User: The target is a DUF982 domain-containing protein from Rhizobium.

Target sequence: MTSQKQIEGTWSEPVFVQVGMNAPEAVGGASEALEFLANRWKGSRREHAFAREICAAAVSGHVSQETARKAFIQAADEARMSTCAPQGRS

Starting nanobody, numbered sequentially: QVQLVESGGGLVQAGGSLRLSCAASGFTISNAVGAWYRQAPGKEREWVAAIGSSDDSTKYADSVKGRFTISRDNAKNTVYLQMNSLKPEDTAVYYCYVFWGNQYWGQGTQVTVSA

Predicted structure:
Amino acid sequence: MTSQKQIEGTWSEPVFVQVGMNAPEAVGGASEALEFLANRWKGSRREHAFAREICAAAVSGHVSQETARKAFIQAADEARMSTCAPQGRS
Amino acid sequence: QVQLVESGGGLVQAGGSLRLSCAASGFTISNAVGAWYRQAPGKEREWVAAIGSSDDSTKYADSVKGRFTISRDNAKNTVYLQMNSLKPEDTAVYYCYVFWGNQYWGQGTQVTVSA
Repeated sequence: MTSQKQIEGTWSEPVFVQVGMNAPEAVGGASEALEFLANRWKGSRREHAFAREICAAAVSGHVSQETARKAFIQAADEARMSTCAPQGRS
Repeated sequence: QVQLVESGGGLVQAGGSLRLSCAASGFTISNAVGAWYRQAPGKEREWVAAIGSSDDSTKYADSVKGRFTISRDNAKNTVYLQMNSLKPEDTAVYYCYVFWGNQYWGQGTQVTVSA
């Protein structure tokens, strides 16, 4: 039995997401993003598949964590129309 | 009407401690994500800590791990940030952030850590 809340390769800033009226979540890295995409996603299969591939690549070290974060935000935004990531450095 | 009211900021010596509070009114914070951000002069706002809506799940920026603790008291509808072993680099305006349906931001509270 293994339960871990924190995983290596975390994002420097989490993405906050809410599916409909469910409780919102804080997604802190590509591994957590994969779990969210696999288990709690209700968006289009195409956006889901792309984000899942990029996040998996980041977990494997083939793509940066930042690239995975951007892909996840884009998929969540397109599928739910409601994401809250502090995108604004500007 | 939704309000976030921050308190607990101030001036403290390096190595000291402060506890920030963010009291919410106008809605129930128990089902929301809470977080703290900070912005030092001349720098971009950065995320500090977050607490999840469904369990005791907490996340921290690397620069504060082991020194800061985020918590929530649902009975008081309040999110806290306990800051220990403070360094001059922690000097910033600290902002409370709450996410549920919409984003809500506090007005900020100044934390100044002197050497």

Expert: All structures and binding outcomes here are computed predictions, with no affinity measurements behind them.

User: What does A32R+V33L+F99R do to the nanobody?

Expert: The mutant ranks lower, with no reliable pose. In the starting design, binder A32 grazes target P24, while V33 in CDR1 and F99 in CDR3 both pack against target F16 and P24. Arginine probably suits that nonpolar surface poorly, but no single swap can be blamed.

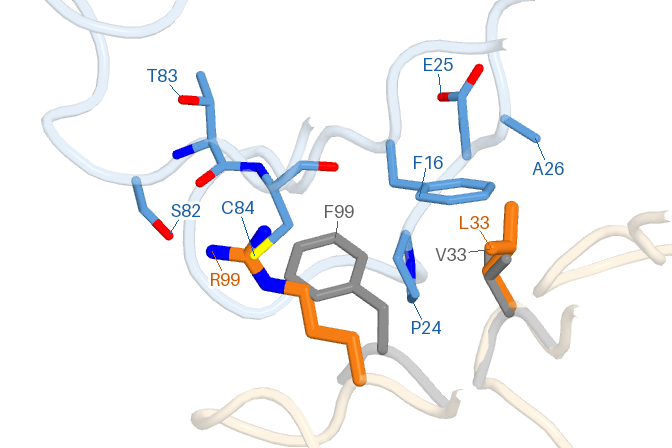
F99R and V33L overlaid on the earlier pose near target F16, P24 and C84, with old side chains gray, new ones orange and target residues blue. Dashes in these pictures mark polar contacts in a single prediction; some don't hold up in repeat predictions, and the text doesn't count them.

User: And A35Y, in CDR1?

Expert: Predicted binding is weaker, and the placement becomes uncertain. Alanine only brushes target F16, and there may be no room for a tyrosine ring.

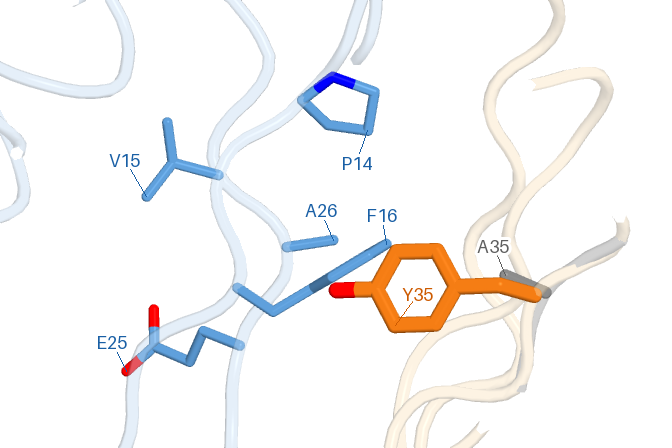
A35Y overlaid on the earlier pose, near target P14, F16 and A26.

User: How about V33E+T58F+F99Y?

Expert: This also ranks lower and yields no trustworthy pose. Binder T58 in CDR2 has no lasting target contact, but the other swaps bring a charge and a hydroxyl to the patch around target F16 and P24. Burying polar groups could be costly, though the effects cannot be separated.

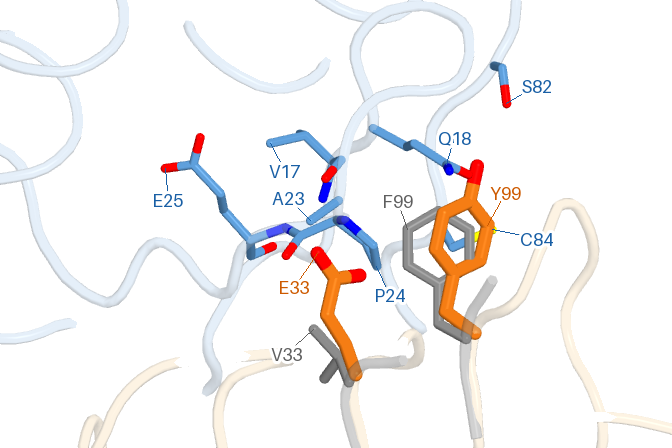
F99Y and V33E overlaid on the earlier pose, near target Q18, P24 and E25.

User: What about A32S?

Expert: The ranking is essentially unchanged, so the parent sequence stays. Serine skims target P24 just as alanine does.

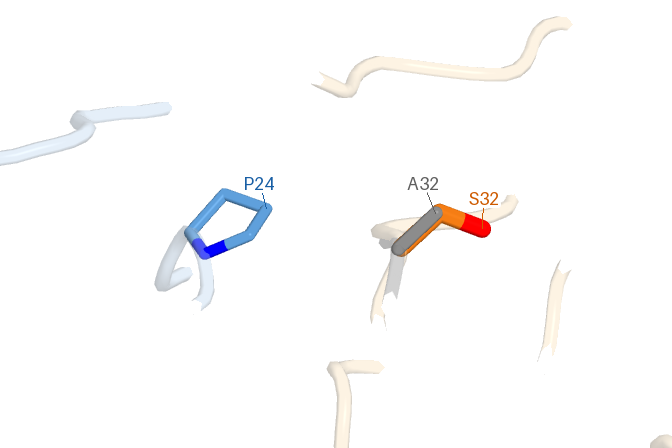
A32S beside target P24.

User: What happens with G52N, in CDR2?

Expert: The modelled interface improves, and this mutant becomes the parent sequence. Glycine makes no consistent contact, whereas the asparagine hydrogen-bonds to the backbone of target A26. A short amide suits an exposed strand backbone, which plausibly explains the gain. In the framework, binder W105 picks up target P86 while E44 lets go of target R89.

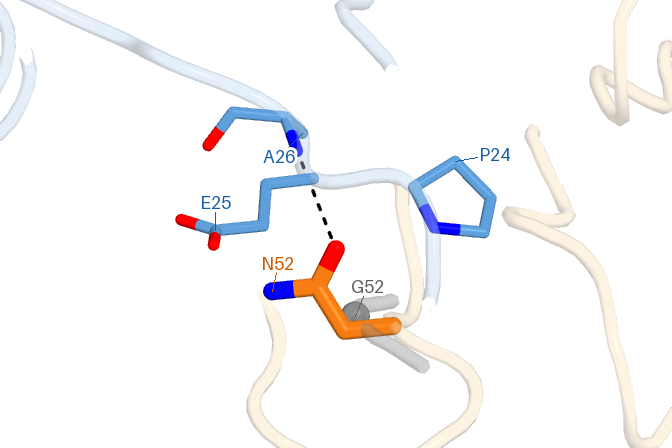
G52N near target P24, E25 and A26.

User: And G101R, in CDR3?

Expert: Predicted binding is stronger, so R101 joins N52 in the parent sequence. The backbone hydrogen bond to target Q18 survives, and arginine adds packing against target M21, for which its long aliphatic stem is well suited.

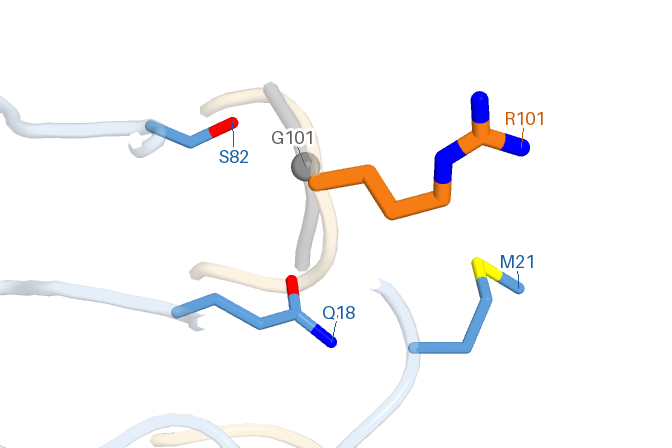
G101R near target Q18, M21 and S82.

User: Does S54G change anything?

Expert: It ranks about level with the parent sequence and is not kept. This CDR2 serine only grazes target A23, and losing that touch seems to cost little.

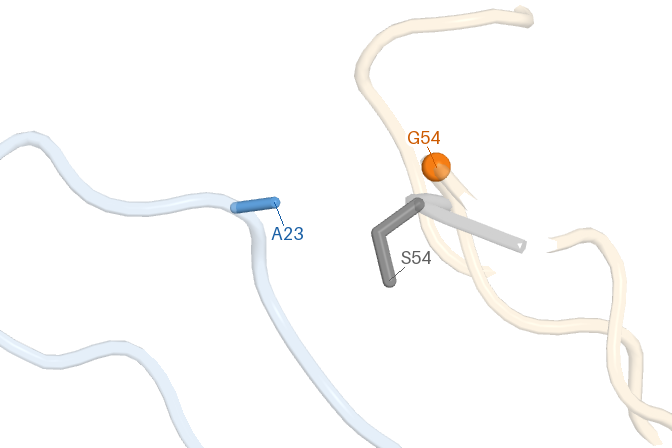
S54G beside target A23.

User: What does K59L do?

Expert: The modelled interface deteriorates. This CDR2 lysine packs against target A26 and G28, hydrogen-bonds to the A26 backbone and forms a salt bridge with target E32. Leucine loses all of that and touches target I7 instead, while binder Y37 loses its packing on target E13. Binder S57 also meets I7, and T58 forms backbone hydrogen bonds with target K5 and I7, but these apparently cannot make up for the lysine.

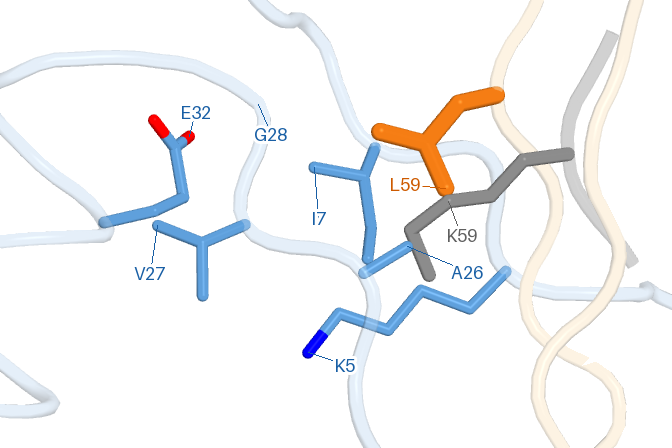
K59L among target K5, I7, A26, G28 and E32.

User: What if the charge is reversed with R101E?

Expert: The mutant ranks lower. Glutamate keeps both the backbone hydrogen bond to target Q18 and the packing on M21, so the contacts do not explain the drop. Charge may matter, but arginine has no salt bridge here to support that idea.

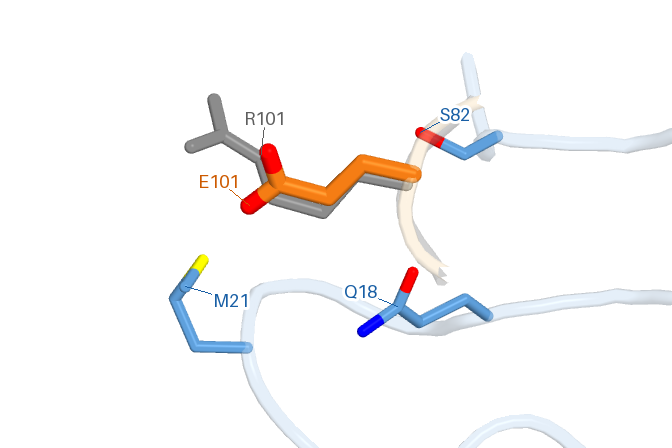
R101E near target Q18, M21 and S82.

User: How does S53K fare?

Expert: Predicted binding weakens. In the current parent sequence, this CDR2 serine lightly touches target A23 and P24. Lysine packs against A23, but binder W100 loses its contact with target Q18, so the longer side chain may disturb how the neighboring loop sits.

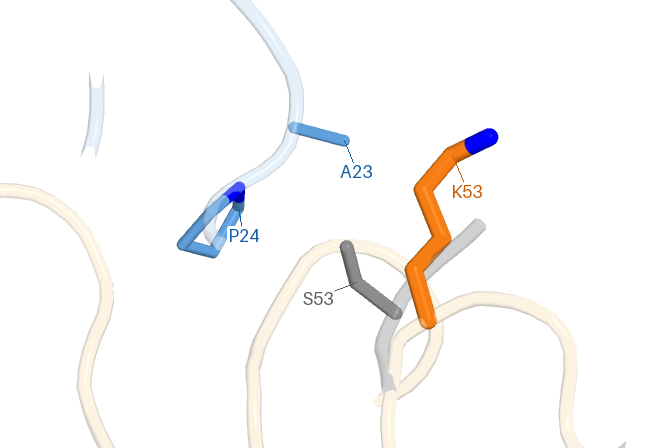
S53K beside target A23 and P24.

User: And A50H, also in CDR2?

Expert: It ranks below the parent sequence. Histidine presses on target F16 and A26, which alanine only brushes, but the pose shifts. Binder V33 loses target E25, and Y37 loses its hydrogen bond and packing with target E13. The ring seems to gain its own contacts by displacing others.

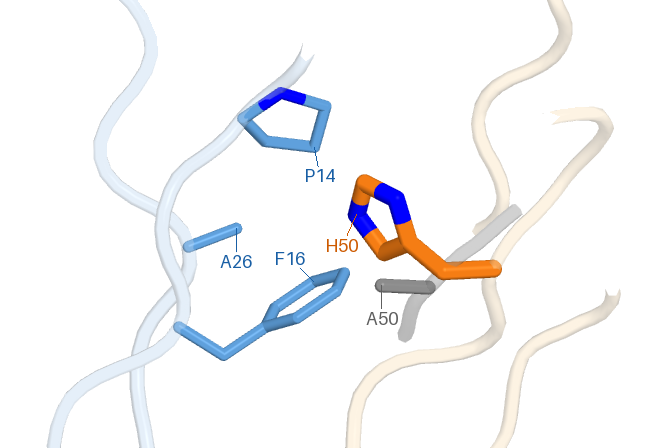
A50H near target P14, F16 and A26.

User: What about F99Y by itself?

Expert: The modelled interface deteriorates. Phenylalanine spans target F16, V17, Q18 and P24 on one side and S82, T83 and C84 on the other. Tyrosine holds the first group and hydrogen-bonds to the backbone of target M81, but loses the second. Accommodating the hydroxyl probably moves the ring out of its best fit.

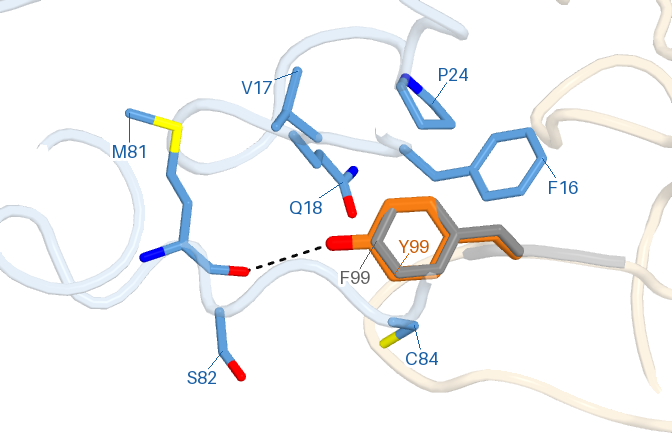
F99Y among target F16, Q18, P24, M81, S82 and C84.

User: What does A32P+Y97L+Q103H do?

Expert: Predicted binding is much stronger, and all three swaps enter the parent sequence. In CDR3, Y97 packs against target F16, whereas leucine reaches both F16 and C84. H103 keeps the glutamine's contact with C84, and P32 still just grazes target P24. Binder A35 now packs against F16 too. Leucine may fit this nonpolar patch more snugly, and proline may stiffen CDR1, but no swap can be credited alone.

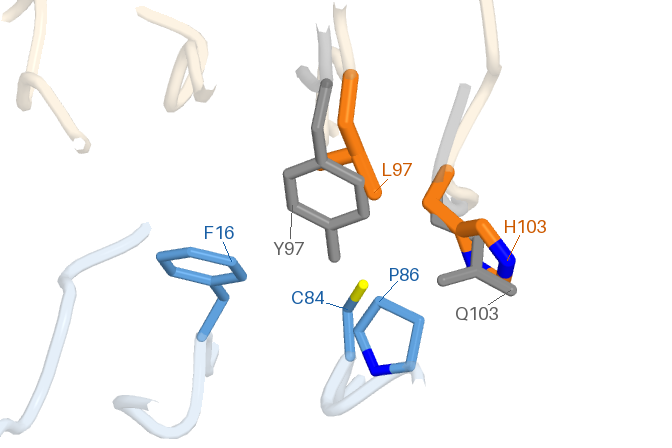
Y97L and Q103H near target F16, C84 and P86.

User: And P32R+S54T+K59T?

Expert: The mutant ranks far lower, with no dependable pose. Binder P32 and S54 only skim the target, whereas K59 packs against target A26 and G28 and pairs with E32. Threonine cannot form that salt bridge, a plausible cost given K59L, though the other swaps may contribute.

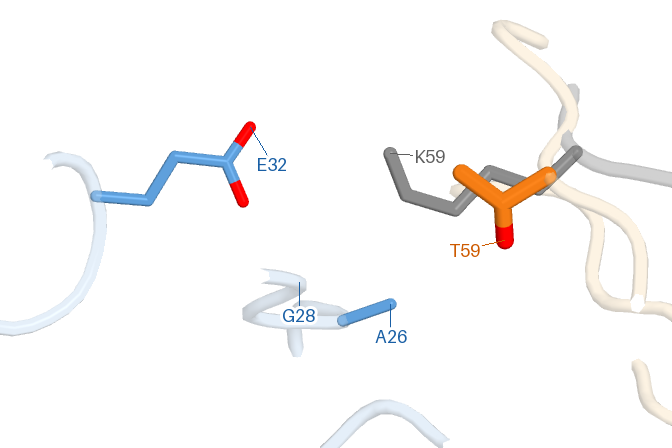
K59T near target A26, G28 and E32.

User: What comes of F99A?

Expert: The modelled interface deteriorates sharply. Of the ring's broad footprint, alanine retains only faint contact with target P24 and T83. Binder Y37 also loses target P86, and L97 loses C84, suggesting that the ring helps seat other residues.

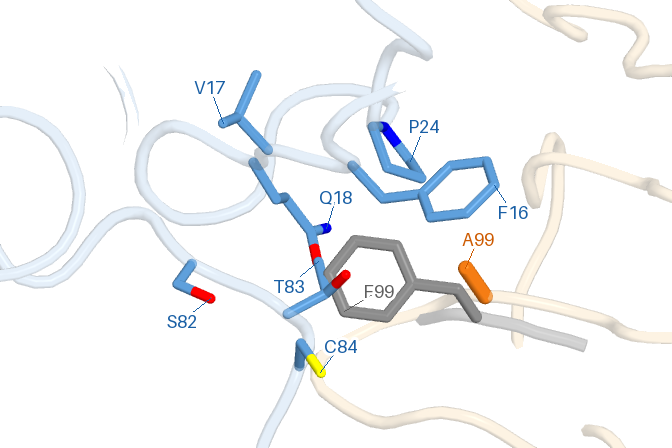
F99A among target F16, Q18, P24, T83 and C84.

User: How does F99M compare with the parent sequence?

Expert: Predicted binding is much weaker. Methionine keeps target F16, V17, Q18 and P24 but misses S82, T83 and C84. Binder Y37 loses target P86, and K59 trades its packing on target A26 for a hydrogen bond to that backbone. N52 gains packing on A26 and H103 a hydrogen bond to the target C84 backbone, apparently without compensating. Hydrophobicity alone seems insufficient, as both methionine and tyrosine lose the stretch from S82 to C84.

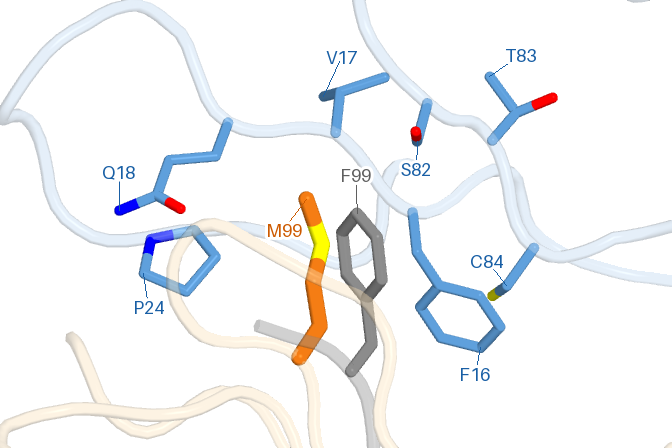
F99M among target F16, Q18, P24, S82 and C84.

User: Which design is best overall?

Expert: The one carrying A32P+G52N+Y97L+G101R+Q103H ranks far higher than the start and has a confidently modelled interface.

Its sequence is: QVQLVESGGGLVQAGGSLRLSCAASGFTISNPVGAWYRQAPGKEREWVAAINSSDDSTKYADSVKGRFTISRDNAKNTVYLQMNSLKPEDTAVYYCLVFWRNHYWGQGTQVTVSA

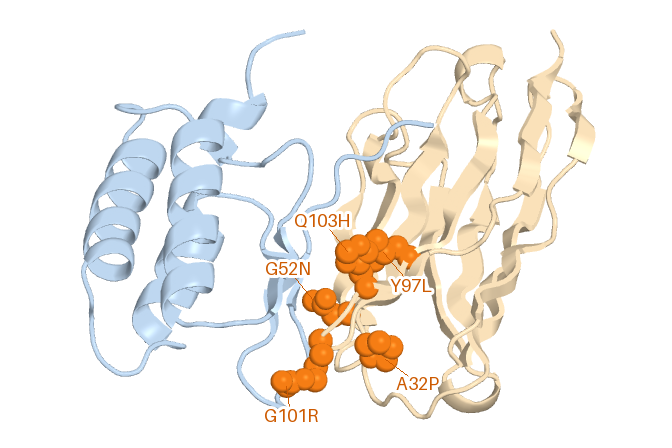
The final complex, with the target pale blue, the binder pale orange and side chains that differ from the start as orange spheres.

User: What does this target want from a binder?

Expert: The predictions favor close, largely nonpolar packing around target F16, P24 and C84. Phenylalanine at binder position 99 is central, outranking tyrosine, methionine and alanine. Binder V33 and L97 pack against the same patch, H103 meets C84, and small residues are favored at 35 and 50, beside target F16.

Around that core, the predictions favor asparagine at 52 for the target A26 backbone, lysine at 59 for target E32, and arginine at 101 by target Q18 and M21. Binder W100 covers target Q18, M21, N22 and P24, while framework Y37, W47 and W105 together cover target E13, P14 and P86. Positions 32 and 54 tolerate the small swaps tried singly.

The changes to avoid, by these predictions, are bulky rings at 35 or 50, lysine at 53, glutamate at 101, and giving up F99 or K59. A new contact is a poor bargain when it displaces existing ones.